Maturing a nanobody against a CDI immunity protein from Pseudobutyrivibrio

The target is a CDI immunity protein domain-containing protein from Pseudobutyrivibrio, and the sequence shown may be one domain of it. CDI immunity proteins protect bacteria from toxins delivered by neighboring cells through contact-dependent growth inhibition.

Target sequence: MDLLQELLFLVFQVDGKLDTTAMLRLADNKAAGIEGITCSYNPDDEDYRDGYVTIDYWLGIEDETQYIEKEKFYNALSKLCDKHLEINPEDGEKIRKYLYKIKNDLKI

The site combines greasy and acidic features. Helices supply L3, E6, F9, L10, V11 and A22, strands supply G33, I34 and I37, and loops add M1, D2, Q13 to G16, D19, E35, G36 and W58 to I61. A binder therefore meets nonpolar patches edged by the acids D2, E6, D15, D19 and E35.

The binder is a nanobody, a single antibody domain that binds mainly through three loops, CDR1, CDR2 and CDR3. Its residues are numbered sequentially along the chain.

Starting parent sequence: QVQLVESGGGLVQPRGSLRLSCAASGFTLSSYIVSWYRQAPGKEREMVSTILTLSGTTNYSDSVKGRFTISRDNAKNTVYLHMNSLKPEDTAVYYCNAKTRYLNPWGQGTQVTVSS

Folding the sequences together gives this model.
Amino acid sequence: MDLLQELLFLVFQVDGKLDTTAMLRLADNKAAGIEGITCSYNPDDEDYRDGYVTIDYWLGIEDETQYIEKEKFYNALSKLCDKHLEINPEDGEKIRKYLYKIKNDLKI
Amino acid sequence: QVQLVESGGGLVQPRGSLRLSCAASGFTLSSYIVSWYRQAPGKEREMVSTILTLSGTTNYSDSVKGRFTISRDNAKNTVYLHMNSLKPEDTAVYYCNAKTRYLNPWGQGTQVTVSS
């Protein structure tokens, strides 16, 4: 698992389950995260870059920032959602609704 | 019950080595950001090293970089701190911490004393 995938895993999963609260925050164009890792595509954020999702993370020493292309971010998030739905198919309607909103917010 | 247990501390001569262990029970470390901190008497707790256990991404404070190595054994649900070239200023209680959105457990600590 690469760093980007693990950062997304840490933000969007709790105890092996997708955290739909984090997805709702992104769908509402708000930052989603945990202590030490945040994801955002809100244009009002200081480190916003058009065409990208910003992942800020802190591993205890210095802040680090990664910029991921919006399409790549969406594909990675969708993959996490697909894995969750293999085990929890009952969440499909909610998760698909959040993904559609996020895709529209990202304009992809 | 969620618990972290540190072990492996002790008294060591300067330039010696120790390996600390942080074993988790009641939860899986791979869902957490795992860090070692230390606190010397009369000082604030300071971060020593952090690991993201799935990617293996690590970070180290400048004071230990090149001397300490953080590692993990996900099958044993354990993180290690291998300390080399120990100095008297490394004397401290070493704590393991794991954090997620909802939990931030700490261990009880293990004493490392580097004699002069």

In the starting model, CDR1 placed I33 against the target's L10, I34 and I37. In CDR2, L52 and L54 covered E6 and its nonpolar neighbors, while T53, L54 and S55 hydrogen-bonded to E6 through their backbones. In CDR3, R101 formed a salt bridge with D19. No laboratory measurements lie behind any of this: the structures and the rankings alike are computational predictions. Each variant below is compared with the parent sequence of the moment, which is replaced only when a variant ranks higher.

The first variant carried N59I in CDR2 and K99R in CDR3. N59 had touched the target's I61, and K99 had rested on E35. The pair was predicted to rank higher and became the new parent sequence. I59 now reached L59, G60 and I61, while the R99 side chain hydrogen-bonded to the backbone of E35. A nonpolar side chain probably suits the nonpolar surface around L59 and I61 better than asparagine does, though the two mutations were not separated.

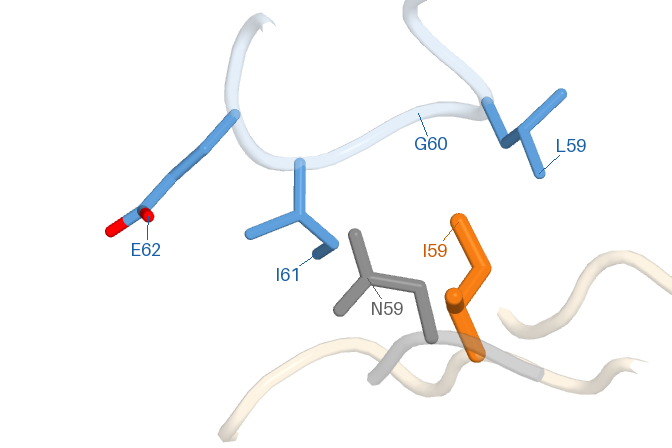
Close-up of N59I, with the old side chain in gray, the new one in orange and target residues L59, G60, I61 and E62 in blue. Only one of the repeated predictions is pictured each time, with dashes for its possible hydrogen bonds; some don't hold up in repeat predictions, and the text doesn't count them.

Next came I59G with R101F. I59 covered L59, G60 and I61; the R101 side chain hydrogen-bonded to the backbones of V11 and G33, touched I34 and bridged to D19. This variant was predicted to rank lower, so the parent sequence stayed. G59 only grazed L59, and F101 kept I34 alone. The likely cost was the loss of a nonpolar side chain at one position and a positive charge at the other, in shares that cannot be divided.

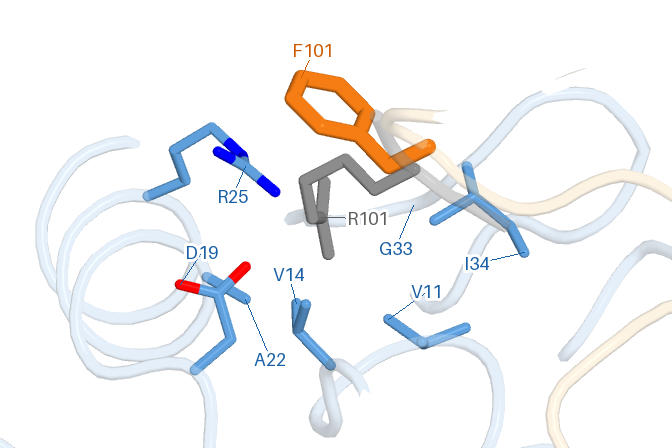
Close-up of R101F with target residues V11, V14, D19, A22, R25, G33 and I34.

A triple variant followed: S55P, T57V and R99E. S55 had contacted D2 and E6, with hydrogen bonds to E6 from both backbone and side chain; T57 had touched L3; R99 had bonded to the backbone of E35. The predicted ranking fell far below the parent, which was retained. The model gave no reliable placement of this binder, so no new contacts can be read. One plausible problem is E99, which would put a negative charge near the target's own E35.

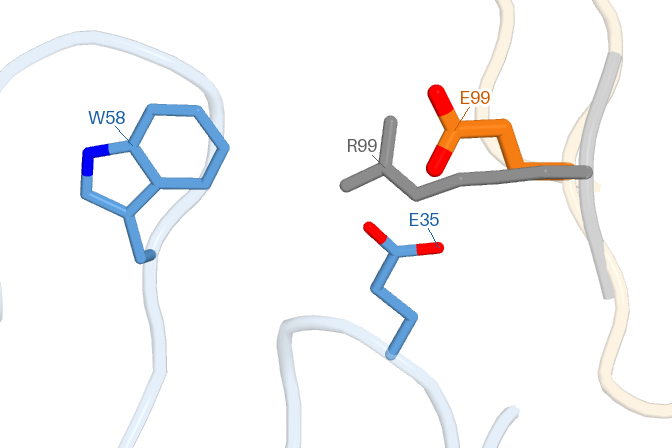
R99E laid onto the earlier design's pose, with target residues E35 and W58.

The next variant combined S31N, T57V and T100G. S31 had hydrogen-bonded to Q13 and G16 and lain against D15, T57 had touched L3, and T100 had made only slight contact with Q13. Predicted to rank higher, this variant became the parent sequence, carrying all three mutations forward. N31 exchanged the earlier bonds for contact with F9 and a hydrogen bond to D15, V57 stayed on L3, and G100 lightly met I34. R99 also gained contact with W58. Valine is a natural match for a nonpolar leucine, but the contacts do not show which mutation mattered most.

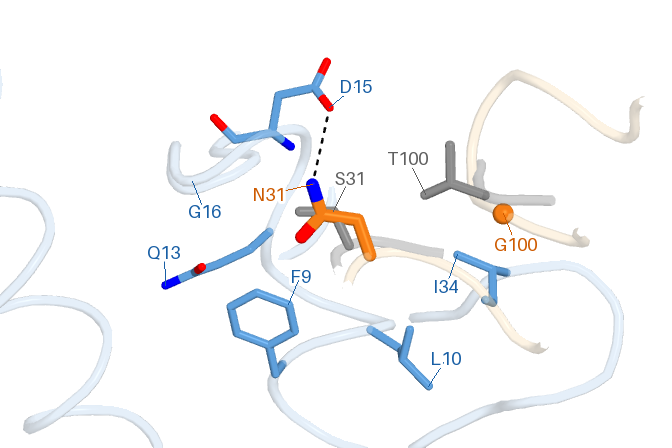
Close-up of S31N and T100G with target residues F9, L10, Q13, D15, G16 and I34.

Two aromatic residues changed in the following variant, Y32R in CDR1 and Y102W in CDR3. Y32 had only slight contact with L10, whereas Y102 touched V14 and hydrogen-bonded to D19. The computed ranking was lower, and neither mutation was kept. W102 actually widened its contact to V14, D19 and T21 and kept the bond to D19, but in CDR2 the backbone bond from T53 to E6 disappeared, as did the contacts of S55 with D2 and E6. The bulk of tryptophan may have disturbed the fit elsewhere, although Y32R could share the blame.

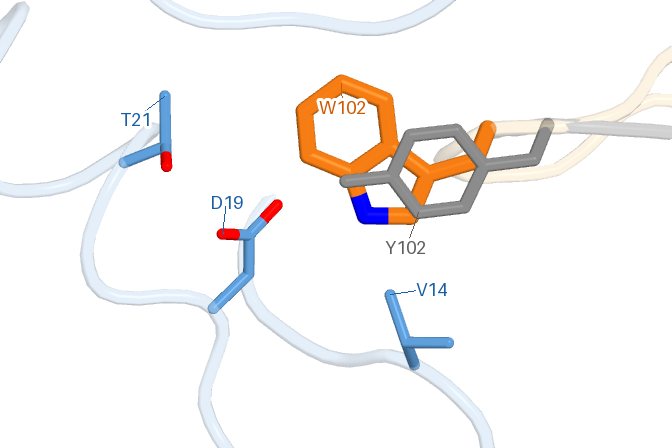
Close-up of Y102W with target residues V14, D19 and T21.

Then Y32E was paired with L52W. Y32 grazed L10, and L52 lay against E6 and L59. This variant was predicted to rank far lower, leaving the parent as it was. The binder could not be placed dependably in the model. Tryptophan is much larger than leucine and may be too bulky for the space beside E6 and L59, but Y32E came with it.

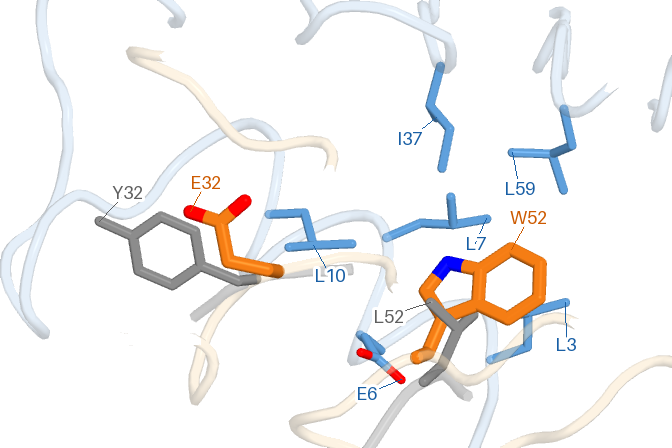
Close-up of L52W and Y32E with target residues L3, E6, L7, L10, I37 and L59.

V57T and R101K were tried together next. V57 touched L3, while R101 bridged to D19, bonded to the backbone of V11 and contacted V14 and I34. The predicted ranking was essentially level with the parent, so neither mutation was adopted. T57 still met L3, and K101 kept the salt bridge and bonded to the backbones of both V11 and G33. Lysine carries the same positive charge as arginine, which probably explains how it could stand in.

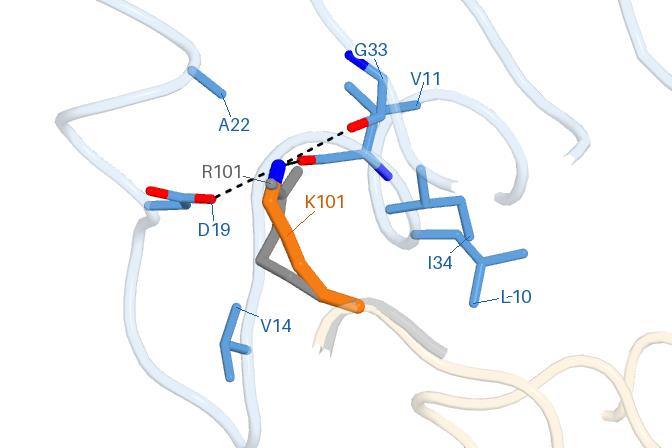
Close-up of R101K with target residues L10, V11, V14, D19, A22, G33 and I34.

R101K returned, now beside Y102L. R101 had the contacts just described, and Y102 touched V14 and hydrogen-bonded to D19. Here the variant was predicted to rank higher, and both mutations entered the parent sequence. K101 kept its bridge to D19 and also touched V11; L102 stayed on V14 but gave up the bond to D19. With K101 still engaging that acid, a purely nonpolar neighbor against V14 may be the better arrangement, though this pairing alone cannot prove it.

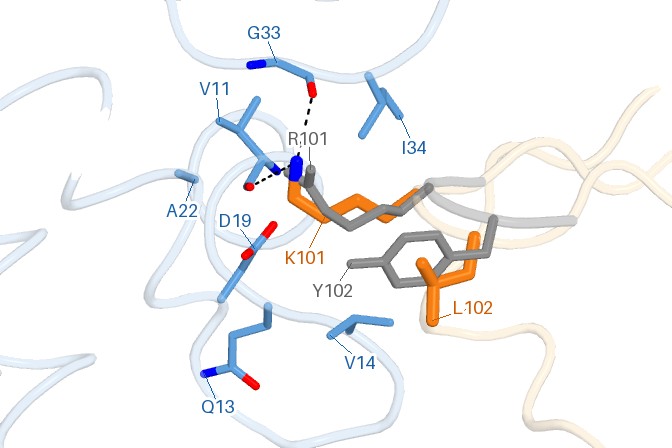
Close-up of R101K and Y102L with target residues V11, Q13, V14, D19, A22, G33 and I34.

L54S and R99Y formed the next variant. L54 covered M1, E6 and F9 and made a backbone bond to E6; the R99 side chain bonded to the backbones of E35 and W58. The result was a far lower predicted rank, and the parent remained. S54 lost F9, Y99 lost W58, and contacts from I33, T50 and S55 also fell away. Serine is small and polar, a likely poor substitute for leucine beside F9.

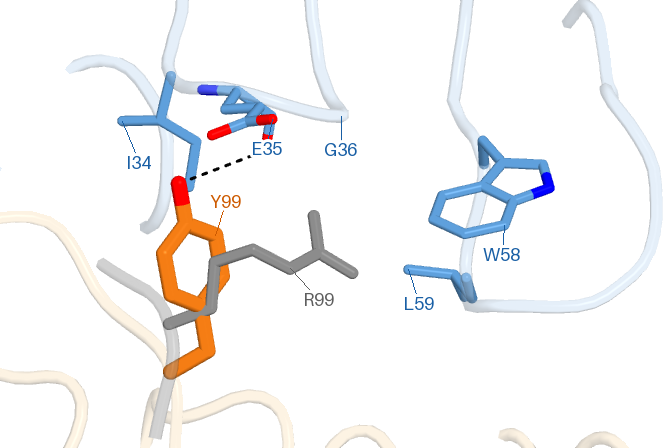
Close-up of R99Y with target residues I34, E35, G36, W58 and L59.

The variant after that joined S55K, R99F and L102W. S55 bonded to E6 and touched D2, R99 held E35 and W58, and L102 rested on V14. It too was predicted to rank far lower, and the parent was unchanged. No trustworthy pose emerged. Lysine at 55 would bring a positive charge near two acids, yet that did not rescue the set; phenylalanine at 99 cannot make the side-chain hydrogen bonds of arginine, which may have contributed.

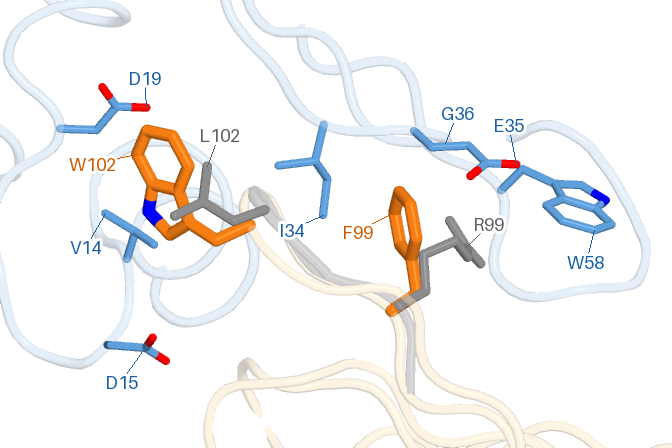
R99F and L102W laid onto the earlier design's pose, with target residues V14, D15, D19, I34, E35, G36 and W58.

N31T, L54Y and K101V came next. N31 touched F9, L54 covered M1, E6 and F9, and K101 bridged to D19 while bonding to the backbones of V11 and G33. The predicted ranking dropped steeply, and the parent held. T31 and Y54 preserved the contacts of the residues they replaced, but V101 kept only V14 and I34. Valine has no charge to offer D19, which is the clearest visible loss.

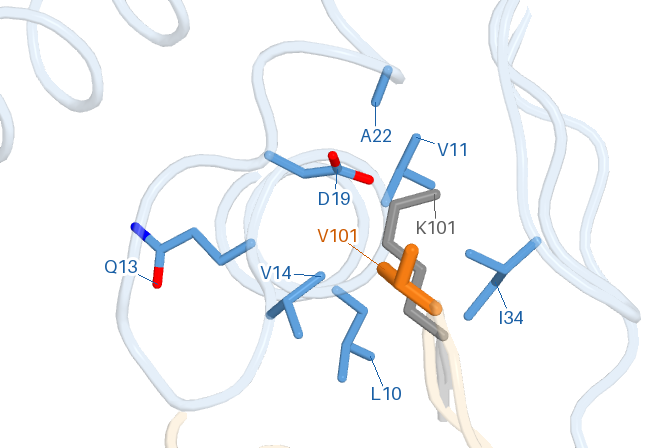
Close-up of K101V with target residues L10, V11, Q13, V14, D19, A22 and I34.

L52N and L102Y followed. L52 lay on E6 and L59, L102 on V14. Predicted rank was far lower, so both leucines stayed. The model offered no dependable pose. Asparagine is polar and probably a weaker partner for L59, while Y102 had been tolerated in earlier parents.

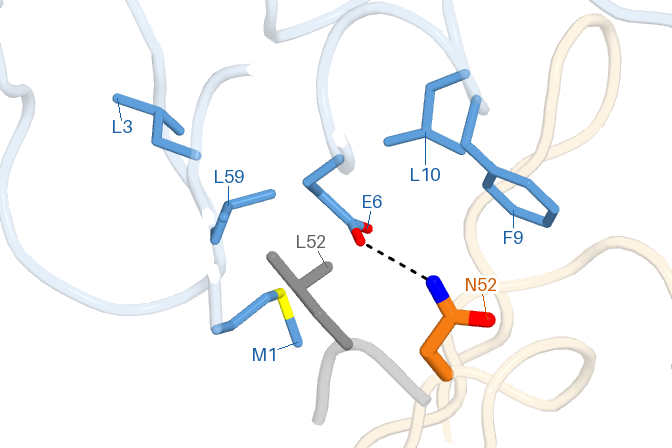
Close-up of L52N with target residues M1, L3, E6, F9, L10 and L59.

Position 52 changed again in L52V, joined by L102H. The old leucines had the same contacts as before: E6 and L59 for L52, V14 for L102. Once more the variant was predicted to rank far lower, and the parent was kept. Yet V52 still met E6 and L59 and even added L3, and H102 still touched V14. The contacts do not explain this drop.

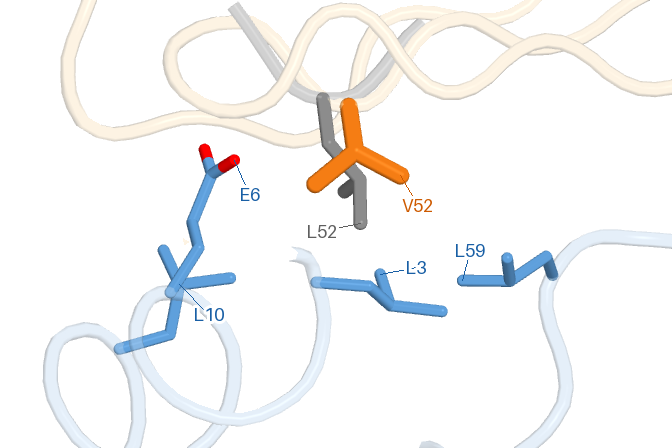
Close-up of L52V with target residues L3, E6, L10 and L59.

S35N in CDR1 was combined with L52G. S35 made only slight contact with L59, and L52 covered E6 and L59. The computed ranking was far lower, with no change to the parent. Again the binder had no reliable placement. Glycine has no side chain to cover L59, a likely part of the trouble.

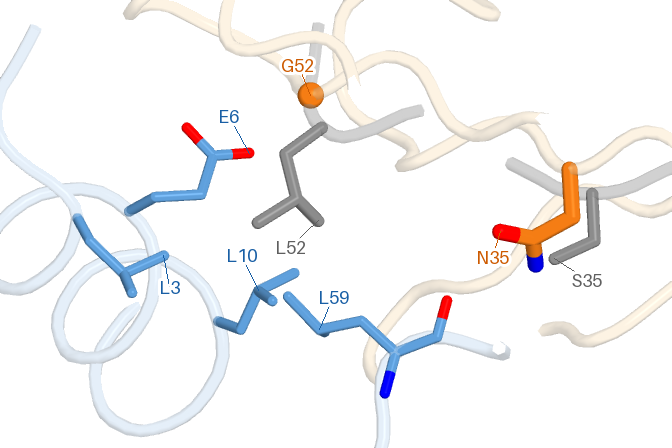
Close-up of L52G and S35N with target residues L3, E6, L10 and L59.

Three neighbors in CDR2 then changed at once: T53H, L54D and S55T. T53 made a backbone bond to E6, L54 covered M1, E6 and F9, and S55 bonded to E6 and touched D2. This variant was predicted to rank far lower and was set aside. H53 gained a side-chain bond to E6 and contact with F9, but residues 54 and 55 lost their lasting contacts. Aspartate beside the target's E6 would pair like charges, a probable source of repulsion.

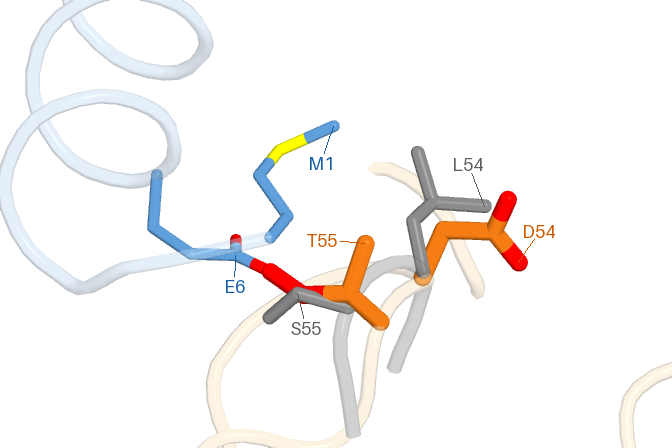
L54D and S55T, with the old binder laid onto the new pose and target residues M1 and E6.

Another variant brought N31S, G100K and L102G. N31 touched F9, G100 grazed I34, and L102 lay on V14. The predicted rank was far lower, so the parent stood. S31 still met F9, but K100 and G102 had no lasting contact, and I33, S55 and R99 each lost a partner. Without a side chain, G102 probably could not replace leucine against V14.

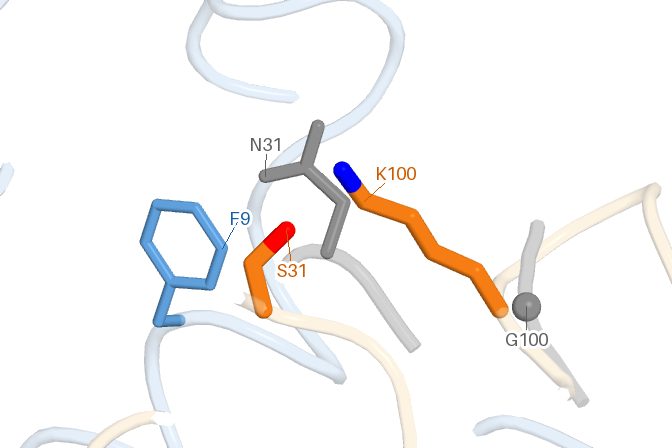
N31S and G100K, with the old binder laid onto the new pose and target residue F9.

Finally, S55G was paired with G56N. S55 bonded to E6 through backbone and side chain and touched D2; G56 barely met E6. The variant was predicted to rank lower, though not by as much as the one before it, and neither mutation was retained. G55 kept only its backbone bond to E6. N56 gained D2 and a backbone bond to E6, and T53 gained contacts too, but N31 and I33 lost some of theirs. The missing serine side chain may account for part of the decline.

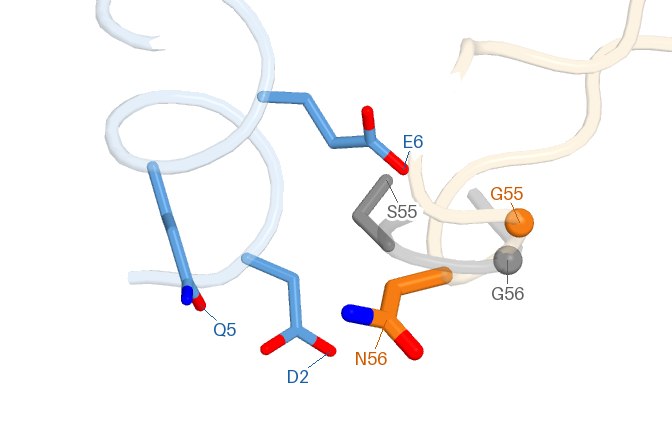
S55G and G56N, with the old binder laid onto the new pose and target residues D2, Q5 and E6.

The best design was therefore the parent that arose from R101K with Y102L. It differs from the start by S31N, T57V, N59I, K99R, T100G, R101K and Y102L, and was predicted to rank far higher than the starting design.

Final sequence: QVQLVESGGGLVQPRGSLRLSCAASGFTLSNYIVSWYRQAPGKEREMVSTILTLSGVTIYSDSVKGRFTISRDNAKNTVYLHMNSLKPEDTAVYYCNARGKLLNPWGQGTQVTVSS

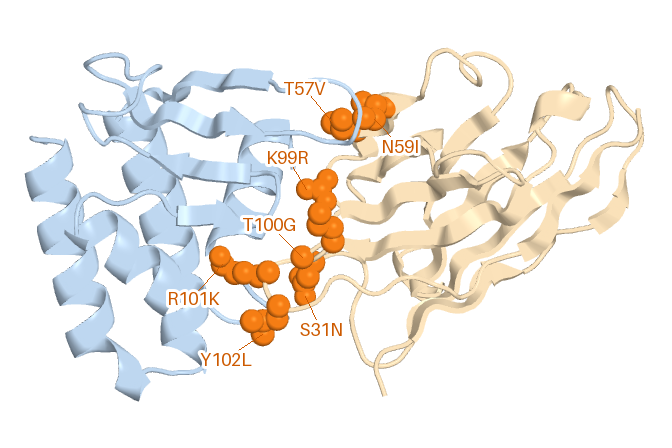
The whole final complex, with the target in pale blue, the binder in pale orange and the side chains that differ from the start as orange spheres.

Taken together, the predictions favor a binder that meets this target's nonpolar patches with nonpolar side chains and its acids with well-placed partners. In CDR2, leucine is favored at 52, against E6 and L59, and at 54, against M1, E6 and F9. Every replacement tried at either position ranked far lower, always alongside other mutations, and some kept their contacts, so contact alone is not a sufficient guide. Isoleucine is favored at 59, near L59 and I61. Serine is the safest choice at 55, where it bonds to E6; proline, lysine, threonine and glycine all appeared in lower-ranked variants. Position 57 is more forgiving, since valine and threonine both sat on L3.

In CDR3, position 101 wants a positive charge facing D19. Arginine and lysine both served, while phenylalanine and valine appeared in lower-ranked variants. Arginine is favored at 99, where its side chain bonds to the backbones of E35 and W58; glutamate, tyrosine and phenylalanine accompanied large drops. Leucine is favored at 102 against V14, although its gain came together with R101K. In CDR1, asparagine at 31 was part of a higher-ranked combination, but its own contribution is unresolved.

The things to avoid are negative charge beside E6 or E35, loss of positive charge near D19, and the removal of nonpolar side chains that cover L59, F9 or V14. Because mutations were always tested in groups, these are preferences to test one at a time, and whether any of these designs truly binds remains unknown.